User: What surface does this antibody Fv cover on its target, a DUF3892 domain-containing protein from Pseudomonas?

Target: MADVAVTCVTKPNVNSAHEHITHLGNPTAGWKWTREQVIQSIDAKSNTFYVQDPASGKKAYIGVVRENGKAAYLRTYADGQWNNNLLSLNQCPLG

Starting design: VH: QVQLVQSGAEVKKPGASVKVSCKASGYTFTNYKMHWVRQAPGQGLEWIGYIKPKNGDTYYNQKFKNRVTMTRDTSTSTAYMELSRLRSEDTAVYYCARYIDGWYDEDSLNAIWGQGTTLTVSS VL: DIQMTQSPSSLSASVGDRVTITCKASQSINSDLPNEINWYQQKPGKAPKLLIYATAFLYSGVPSRFSGSGSGTDFTLTISPVQAEDFATYYCQQLQSLPYTFGAGTKLELK

A model of the two together, with the target as the first chain:
């Protein structure tokens, strides 16, 4: 299963929480997907996605968070724990 | 309505050239690659290449590199494919197509194929 | 170049059957991109119609009896249940590595 590096996110502002991420992408590699497309790809086991920690070089994999009554959203995890590596990424380019 | 309309059927002799047009409407022509694909009678689909209409950049399948030229006219939203030094093996239907690419925005989810242009190459 | 080996080349089915068509890439596809496999339906005399894009995403207006899956080198299109209008030729295409190659096609015929 191929690991796909995510290097940007789209969110309304720098302080937005994970639930407000609408897009994930890698502009250098030339792709940007909606969060719903990334969720669908994870669920179908078509791809795995990760954020690479620039200091350690370790991969934090992206999982789907599902809570009753809320839309699914994406978050990174490592060692069985959710973390915030997505929130530290640069904004995706507009076009 | 997003639409790709191609020029009409062509009959050519070996050694000649053909230029097929593909006029786009209903979307911003310069925002999306235009692909060309062909299909010989009774055969499968074969990808020829693409052009980026914004700047004219092209990529050609190596099989066609020395014989194919893709161009566009942004003022008429029209893409062109020219194939030179025609052979009988070039007899095929030629399609232009806009693909869904991996850069998803509001208008990116339209995939459209032209109706095809039949080329017959015979002596 | 990545070759896409599509199998079977033809098959017969009855309305109501479950049909699976496979494409296998000759080598690992570029891992810098998400998997980008398209599936098309083509009827005689017509341009191909997109069914599935990006391996698993159903194109707008395509019935949910069509589905796509796969990763690495192995990709599938599933039709379940087959309907009378589904008898056609099906093609895969990879869009992860230039040139963007097609499989040779699978003809689905009524049994």
């Amino acid at each position: 299963m191929a690991d796909v590096a995510v290097t940007c996110v789209t969110k309304p502002n720098v302080n937005s929480a994970h639930e407000h991420i609408t897009h994930l992408g890698n502009p250098t590699a030339g792709w940007k997907w909606t969060r719903e497309q990334v969720i669908q790809s994870i669920d179908a086991k078509s791809n795995t996605f990760y954020v690479q920690d620039p200091a350690s070089g370790k991969k934090a994999y992206i999982g789907v968070v599902r809570e009753n009554g809320k839309a699914a959203y994406l978050r990174t995890y490592a060692d069985g724990q959710w973390n915030n590596n997505l929130l530290s990424l640069n904004q995706c380019p507009l076009g | 309505q997003v639409q790709l309309v191609q020029s009409g059927a062509e009959v050519k002799k070996p050694g000649a050239s053909v230029k097929v047009s593909c006029k786009a409407s209903g979307y911003t022509f310069t925002n999306y690659k235009m692909h060309w694909v062909r299909q010989a009678p009774g055969q499968g689909l074969e990808w020829i290449g693409y052009i980026k209409p914004k700047n004219g950049d092209t990529y050609y399948n190596q099989k066609f590199k020395n014989r194919v030229t893709m161009t566009r006219d942004t003022s008429t939203s029209t893409a062109y494919m020219e194939l030179s030094r025609l052979r009988s093996e070039d007899t095929a239907v030629y399609y232009c197509a806009r693909y869904i690419d991996g850069w998803y925005d509001e208008d990116s989810l339209n995939a459209i194929w032209g109706q095809g242009t039949t080329l017959t190459v015979s002596s | 170049d990545i070759q896409m080996t599509q199998s079977p080349s033809s098959l017969s089915a009855s309305v109501g059957d479950r049909v699976t068509i496979t494409c296998k890439a000759s080598q690992s596809i570029n891992s810098d991109l998400p998997n980008e496999i398209n599936w098309y339906q083509q009827k005689p005399g017509k341009a191909p119609k997109l069914l599935i894009y990006a391996t698993a995403f159903l194109y707008s207006g395509v019935p949910s009896r069509f589905s796509g899956s796969g990763s690495g080198t192995d990709f599938t299109l599933t039709i379940s249940p087959v309907q009378a209008e589904d008898f056609a030729t099906y093609y895969c295409q990879q869009l992860q590595s230039l040139p963007y190659t097609f499989g040779a096609g699978t003809k689905l015929e009524l049994k």

Advisor: It covers a strand bearing two tryptophans, the adjoining helix and nearby loops. CDR-H3 pairs with the backbone of target Lys32, while CDR-L1 and CDR-L2 gather around target Trp31 and Trp33.

All structures and outcomes here are computed, so they are plausible but untested by experiment. Numbering is sequential along each chain, and binder residues carry VH or VL.

User: What does tryptophan in place of VH Tyr104 do?

Advisor: Computed binding goes down sharply. The tyrosine lies against target Trp33 and Gln37 and shares a backbone hydrogen bond with Lys32. The mutant cannot be placed reliably, so a poor fit for the larger ring is only an inference.

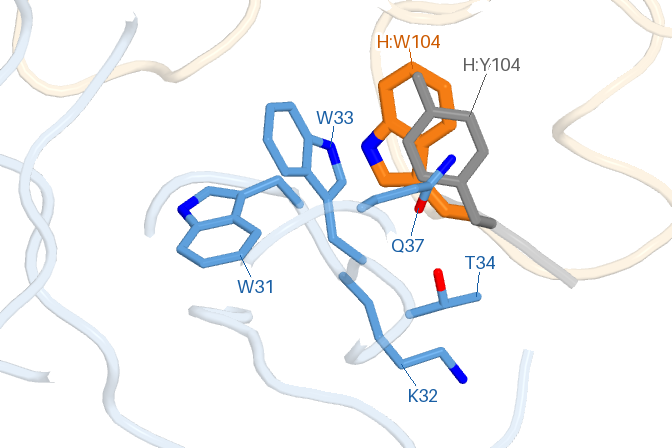
Tryptophan (orange) in place of VH Tyr104 (gray), with target Lys32, Trp33 and Gln37 (blue). Only one of the repeated predictions is pictured each time, with dashes for its possible hydrogen bonds; the description keeps to bonds found in a majority of the models.

User: And tyrosine in place of VL Phe57?

Advisor: It sends computed binding far down. This CDR-L2 phenylalanine rests on target Trp33, Gln37 and Gln40. An added hydroxyl may be hard to accommodate there, though no dependable pose shows it.

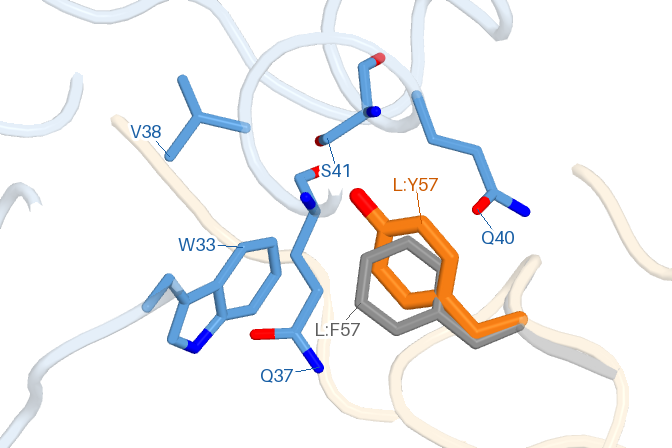
Tyrosine in place of VL Phe57, overlaid on the earlier pose, with target Trp33, Gln37 and Gln40.

User: What about glutamine in place of VH Trp103, proline in place of VL Asp32 and alanine in place of VL Pro34?

Advisor: Computed binding goes down steeply, and the docking is uncertain. VH Trp103 normally spans target Pro27, Gly30, Trp31, Lys32 and Pro93. The VL Asp32 backbone hydrogen-bonds to target Trp31, and VL Pro34 nestles against target Val4, Trp31 and Trp33. Disturbing any of these could be responsible.

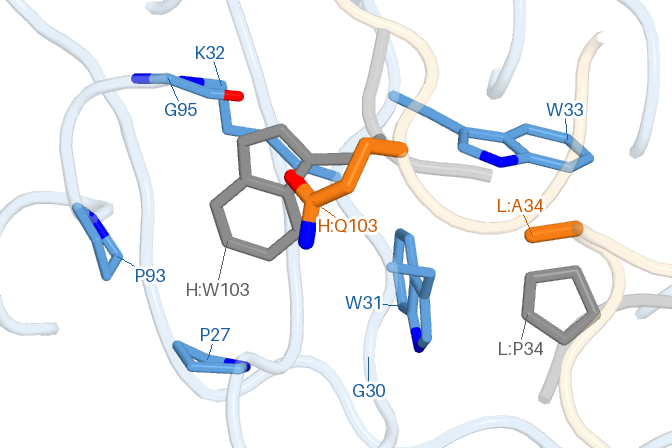
Glutamine in place of VH Trp103 and alanine in place of VL Pro34, with target Pro27, Trp31 and Trp33.

User: Leucine in place of VL Pro34, alone?

Advisor: Computed binding again goes far down, with no trustworthy pose. Proline offers the target's tryptophans a compact ring and restrains CDR-L1. Leucine is also nonpolar, so shape or rigidity probably matters.

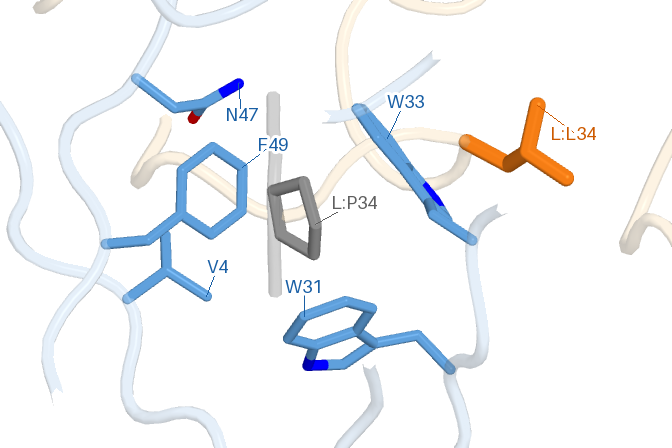
Leucine in place of VL Pro34, overlaid on the earlier pose, with target Val4, Trp31 and Trp33.

User: Phenylalanine in place of VH Trp103, tryptophan in place of VH Tyr104 and serine in place of VL Leu33?

Advisor: Together they drive computed binding far down, leaving the new contacts unknown. Serine removes the nonpolar bulk that VL Leu33 sets against target Ala29 and Trp31, and phenylalanine offers a smaller ring. However, the VH Tyr104 mutation is very costly alone, so the other two cannot be judged.

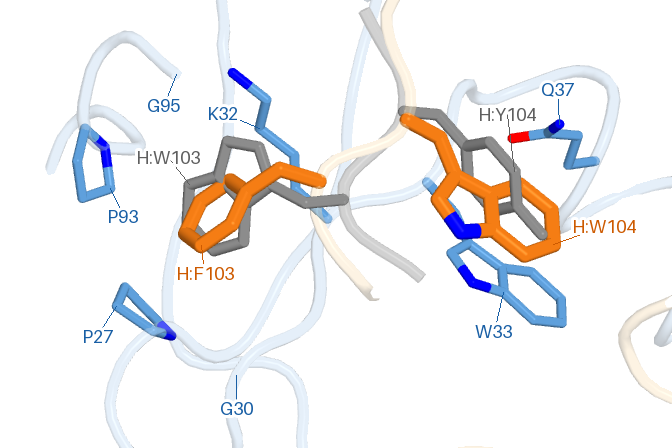
Phenylalanine in place of VH Trp103 and tryptophan in place of VH Tyr104, with target Pro27, Lys32 and Trp33.

User: Leucine in place of VH Gly102?

Advisor: Computed binding goes up, and this mutant becomes the incumbent, the design later mutations build on. Leucine keeps glycine's backbone hydrogen bond with target Lys32 and adds packing against Trp31 and Trp33, probably burying more aromatic surface.

Nearby, VH Tyr104 trades target Trp33 and Gln37 for Thr34, VL Thr55 reaches target Ser46, and VL Phe57 gains target Ser41.

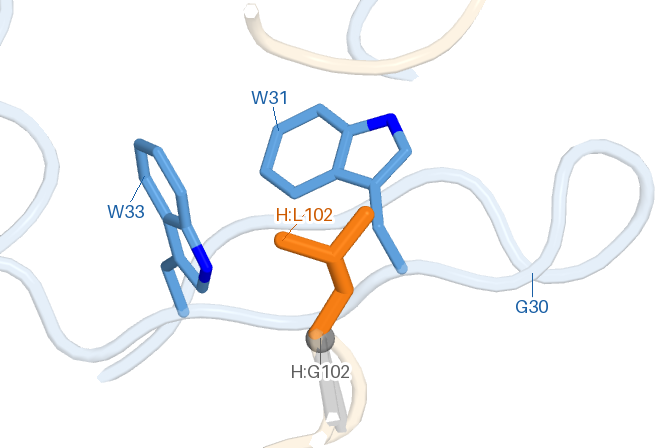
Leucine in place of VH Gly102, with target Gly30, Trp31 and Trp33.

User: Leucine in place of VL Ile29, valine in place of VL Thr55 and aspartate in place of VL Ser97?

Advisor: Computed binding goes up, and all three join the incumbent. Only VL position 55 steadily touches the target, at Ser46 both before and after, with valine exchanging a hydroxyl for a methyl. VL Ser71 loses its contact with that same serine. These contacts neither explain the gain nor single out a mutation.

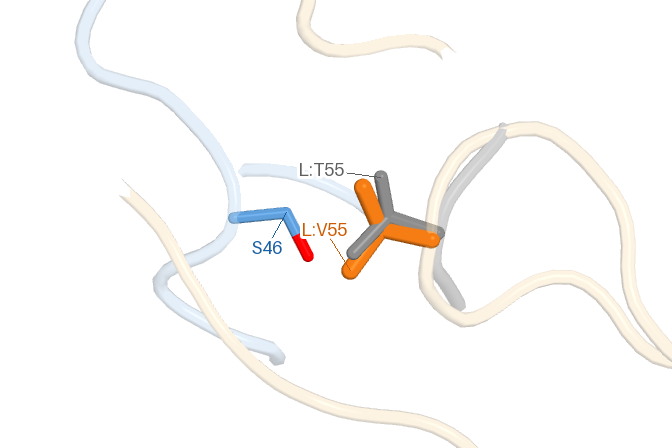
Valine in place of VL Thr55, with target Ser46.

User: Histidine in place of VL Ser31, tyrosine in place of VL Leu33 and methionine in place of VL Pro34?

Advisor: Computed binding goes down heavily, and no reliable pose emerges. The serine only grazes target Ala2, Asp3 and Val4, whereas the leucine and proline both press on target Trp31. Larger side chains may spoil that fit, but their effects cannot be separated.

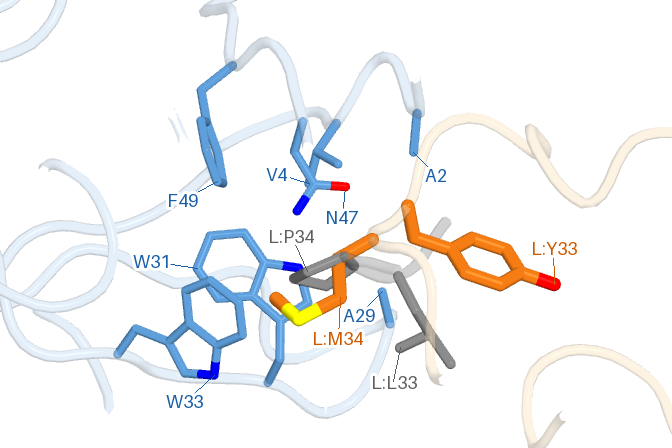
Tyrosine in place of VL Leu33 and methionine in place of VL Pro34, with target Ala29, Trp31 and Trp33.

User: Valine in place of VL Phe57?

Advisor: That takes computed binding far down. The ring reaches target Trp33, Gln37, Gln40 and Ser41, while valine retains only Gln40. It seems too short to bridge strand and helix.

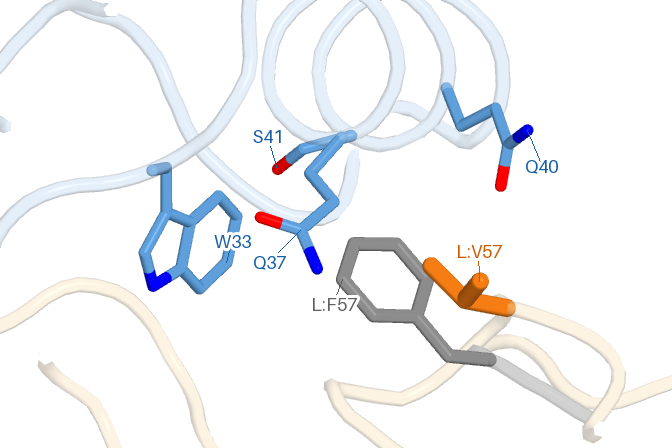
Valine in place of VL Phe57, with target Trp33, Gln37, Gln40 and Ser41.

User: Asparagine in place of VL Gln96?

Advisor: With the shorter amide, computed binding goes up, making this the incumbent. Neither residue at this CDR-L3 position holds a steady target contact, so the interface offers no explanation.

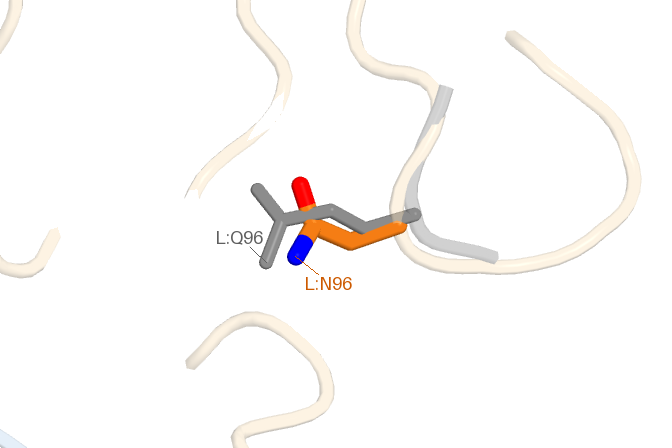
Asparagine in place of VL Gln96, with no target residue near enough to draw.

User: Tryptophan in place of VL Phe57?

Advisor: Computed binding goes down a long way. Tryptophan still meets target Trp33, Gln37 and Gln40, losing only Ser41, a small change for such a drop. With tyrosine and valine also faring badly, the site appears to need phenylalanine's particular shape.

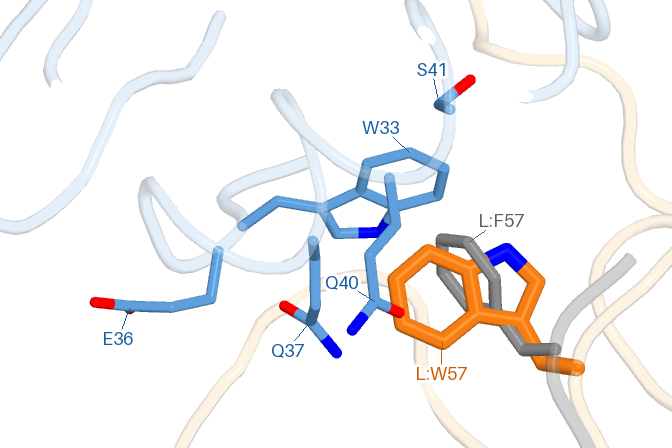
Tryptophan in place of VL Phe57, with target Trp33, Gln37, Gln40 and Ser41.

User: Glycine in place of VL Leu33?

Advisor: Computed binding goes down. Packing against target Ala29 and Trp31 gives way to glancing contact with Val4 and Trp31. VL Asp32 also loses its backbone hydrogen bond to target Trp31, suggesting that glycine loosens the loop.

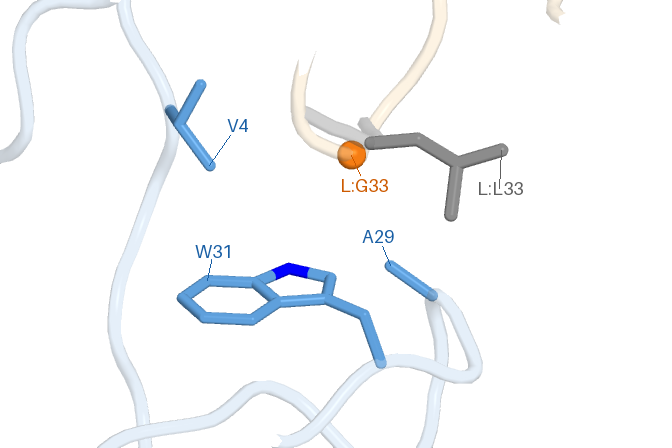
Glycine in place of VL Leu33, with target Val4, Ala29 and Trp31.

User: Arginine in place of VH Trp103?

Advisor: This brings computed binding down. The incumbent's tryptophan covers target Pro27, Gly30, Trp31, Lys32, Pro93 and Gly95, while arginine merely brushes Lys32. A flexible, positive side chain probably suits this largely nonpolar patch poorly, especially beside a lysine.

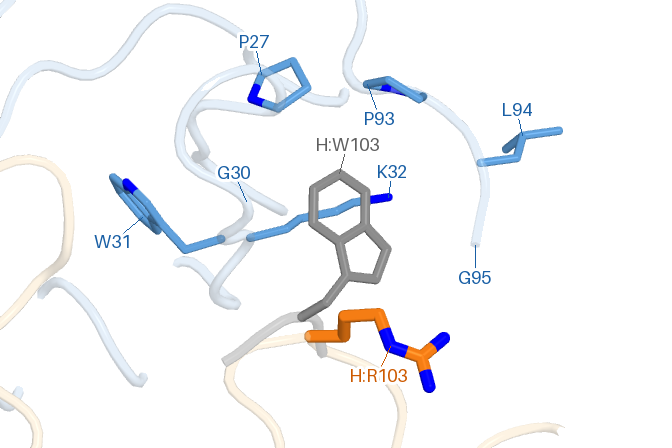
Arginine in place of VH Trp103, with target Pro27, Lys32 and Pro93.

User: Proline in place of VL Ser31?

Advisor: Computed binding holds about level, and the incumbent stays. Either residue lies against target Ala2, so this peripheral position seems tolerant.

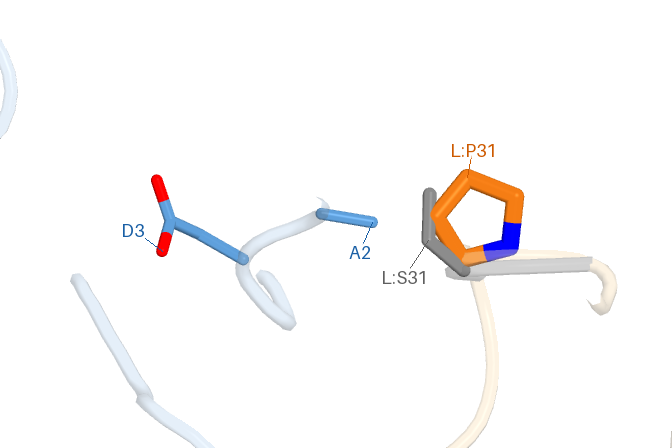
Proline in place of VL Ser31, with target Ala2 and Asp3.

User: Valine in place of VH Trp103, tyrosine in place of VL Pro34 and serine in place of VL Ala54?

Advisor: Computed binding goes far down, without a credible pose. The mutant replaces the broad indole and the proline that both meet target Trp31, and adds a hydroxyl where VL Ala54 touches target Trp33. Each could contribute.

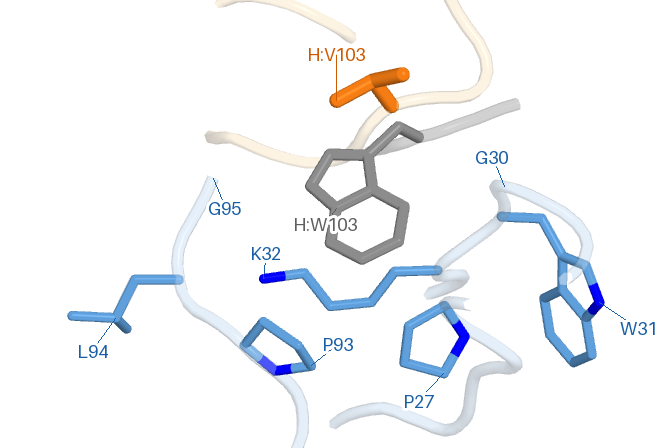
Valine in place of VH Trp103, with target Pro27, Trp31 and Pro93.

User: Serine in place of VL Asn35?

Advisor: Computed binding is essentially unchanged, so asparagine stays. Serine keeps the backbone hydrogen bond to target Asn47 and swaps a side-chain bond to the target's Ser46 backbone for one to Asn47. VL Ser71 also regains target Ser46, and these changes may balance out.

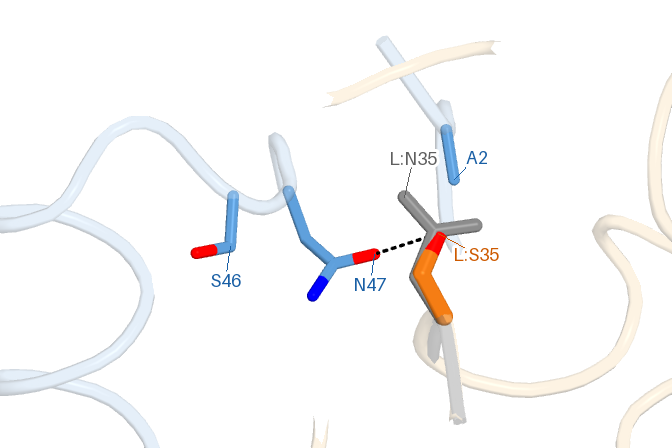
Serine in place of VL Asn35, with target Ser46 and Asn47.

User: Which design is best overall?

Advisor: The incumbent, with computed binding far above the start. It carries leucine in place of VH Gly102 and, in VL, leucine in place of Ile29, valine in place of Thr55, asparagine in place of Gln96 and aspartate in place of Ser97.

Final design: VH: QVQLVQSGAEVKKPGASVKVSCKASGYTFTNYKMHWVRQAPGQGLEWIGYIKPKNGDTYYNQKFKNRVTMTRDTSTSTAYMELSRLRSEDTAVYYCARYIDLWYDEDSLNAIWGQGTTLTVSS VL: DIQMTQSPSSLSASVGDRVTITCKASQSLNSDLPNEINWYQQKPGKAPKLLIYAVAFLYSGVPSRFSGSGSGTDFTLTISPVQAEDFATYYCQQLNDLPYTFGAGTKLELK

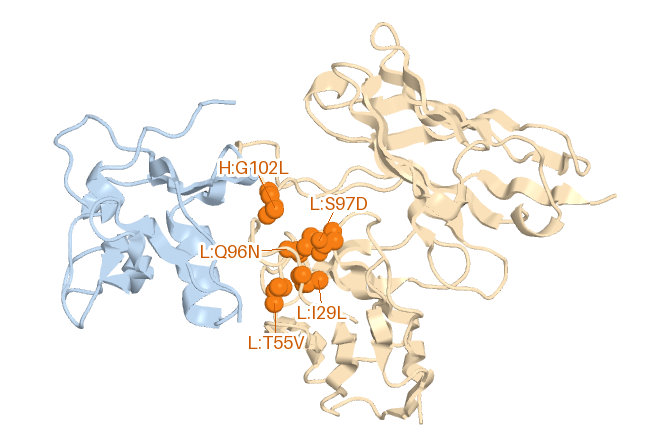
The final complex, with the target pale blue, the binder pale orange and changed side chains as orange spheres.

User: What does this target want from a binder?

Advisor: The predictions favor close nonpolar packing around target Trp31 and Trp33, supplied by leucines at VH 102 and VL 33 and a compact proline at VL 34. They favor a broad tryptophan at VH 103, flanked by backbone hydrogen bonds to target Lys32, and tyrosine over tryptophan at VH 104. Phenylalanine at VL 57 best links the target's strand and helix.

VL 31 tolerates proline and VL 35 tolerates serine, while the retained VL mutations have no clear structural explanation. The changes to avoid are resizing the aromatic side chains, putting a positive charge at VH 103, and stripping CDR-L1 of the leucine or proline that meets target Trp31.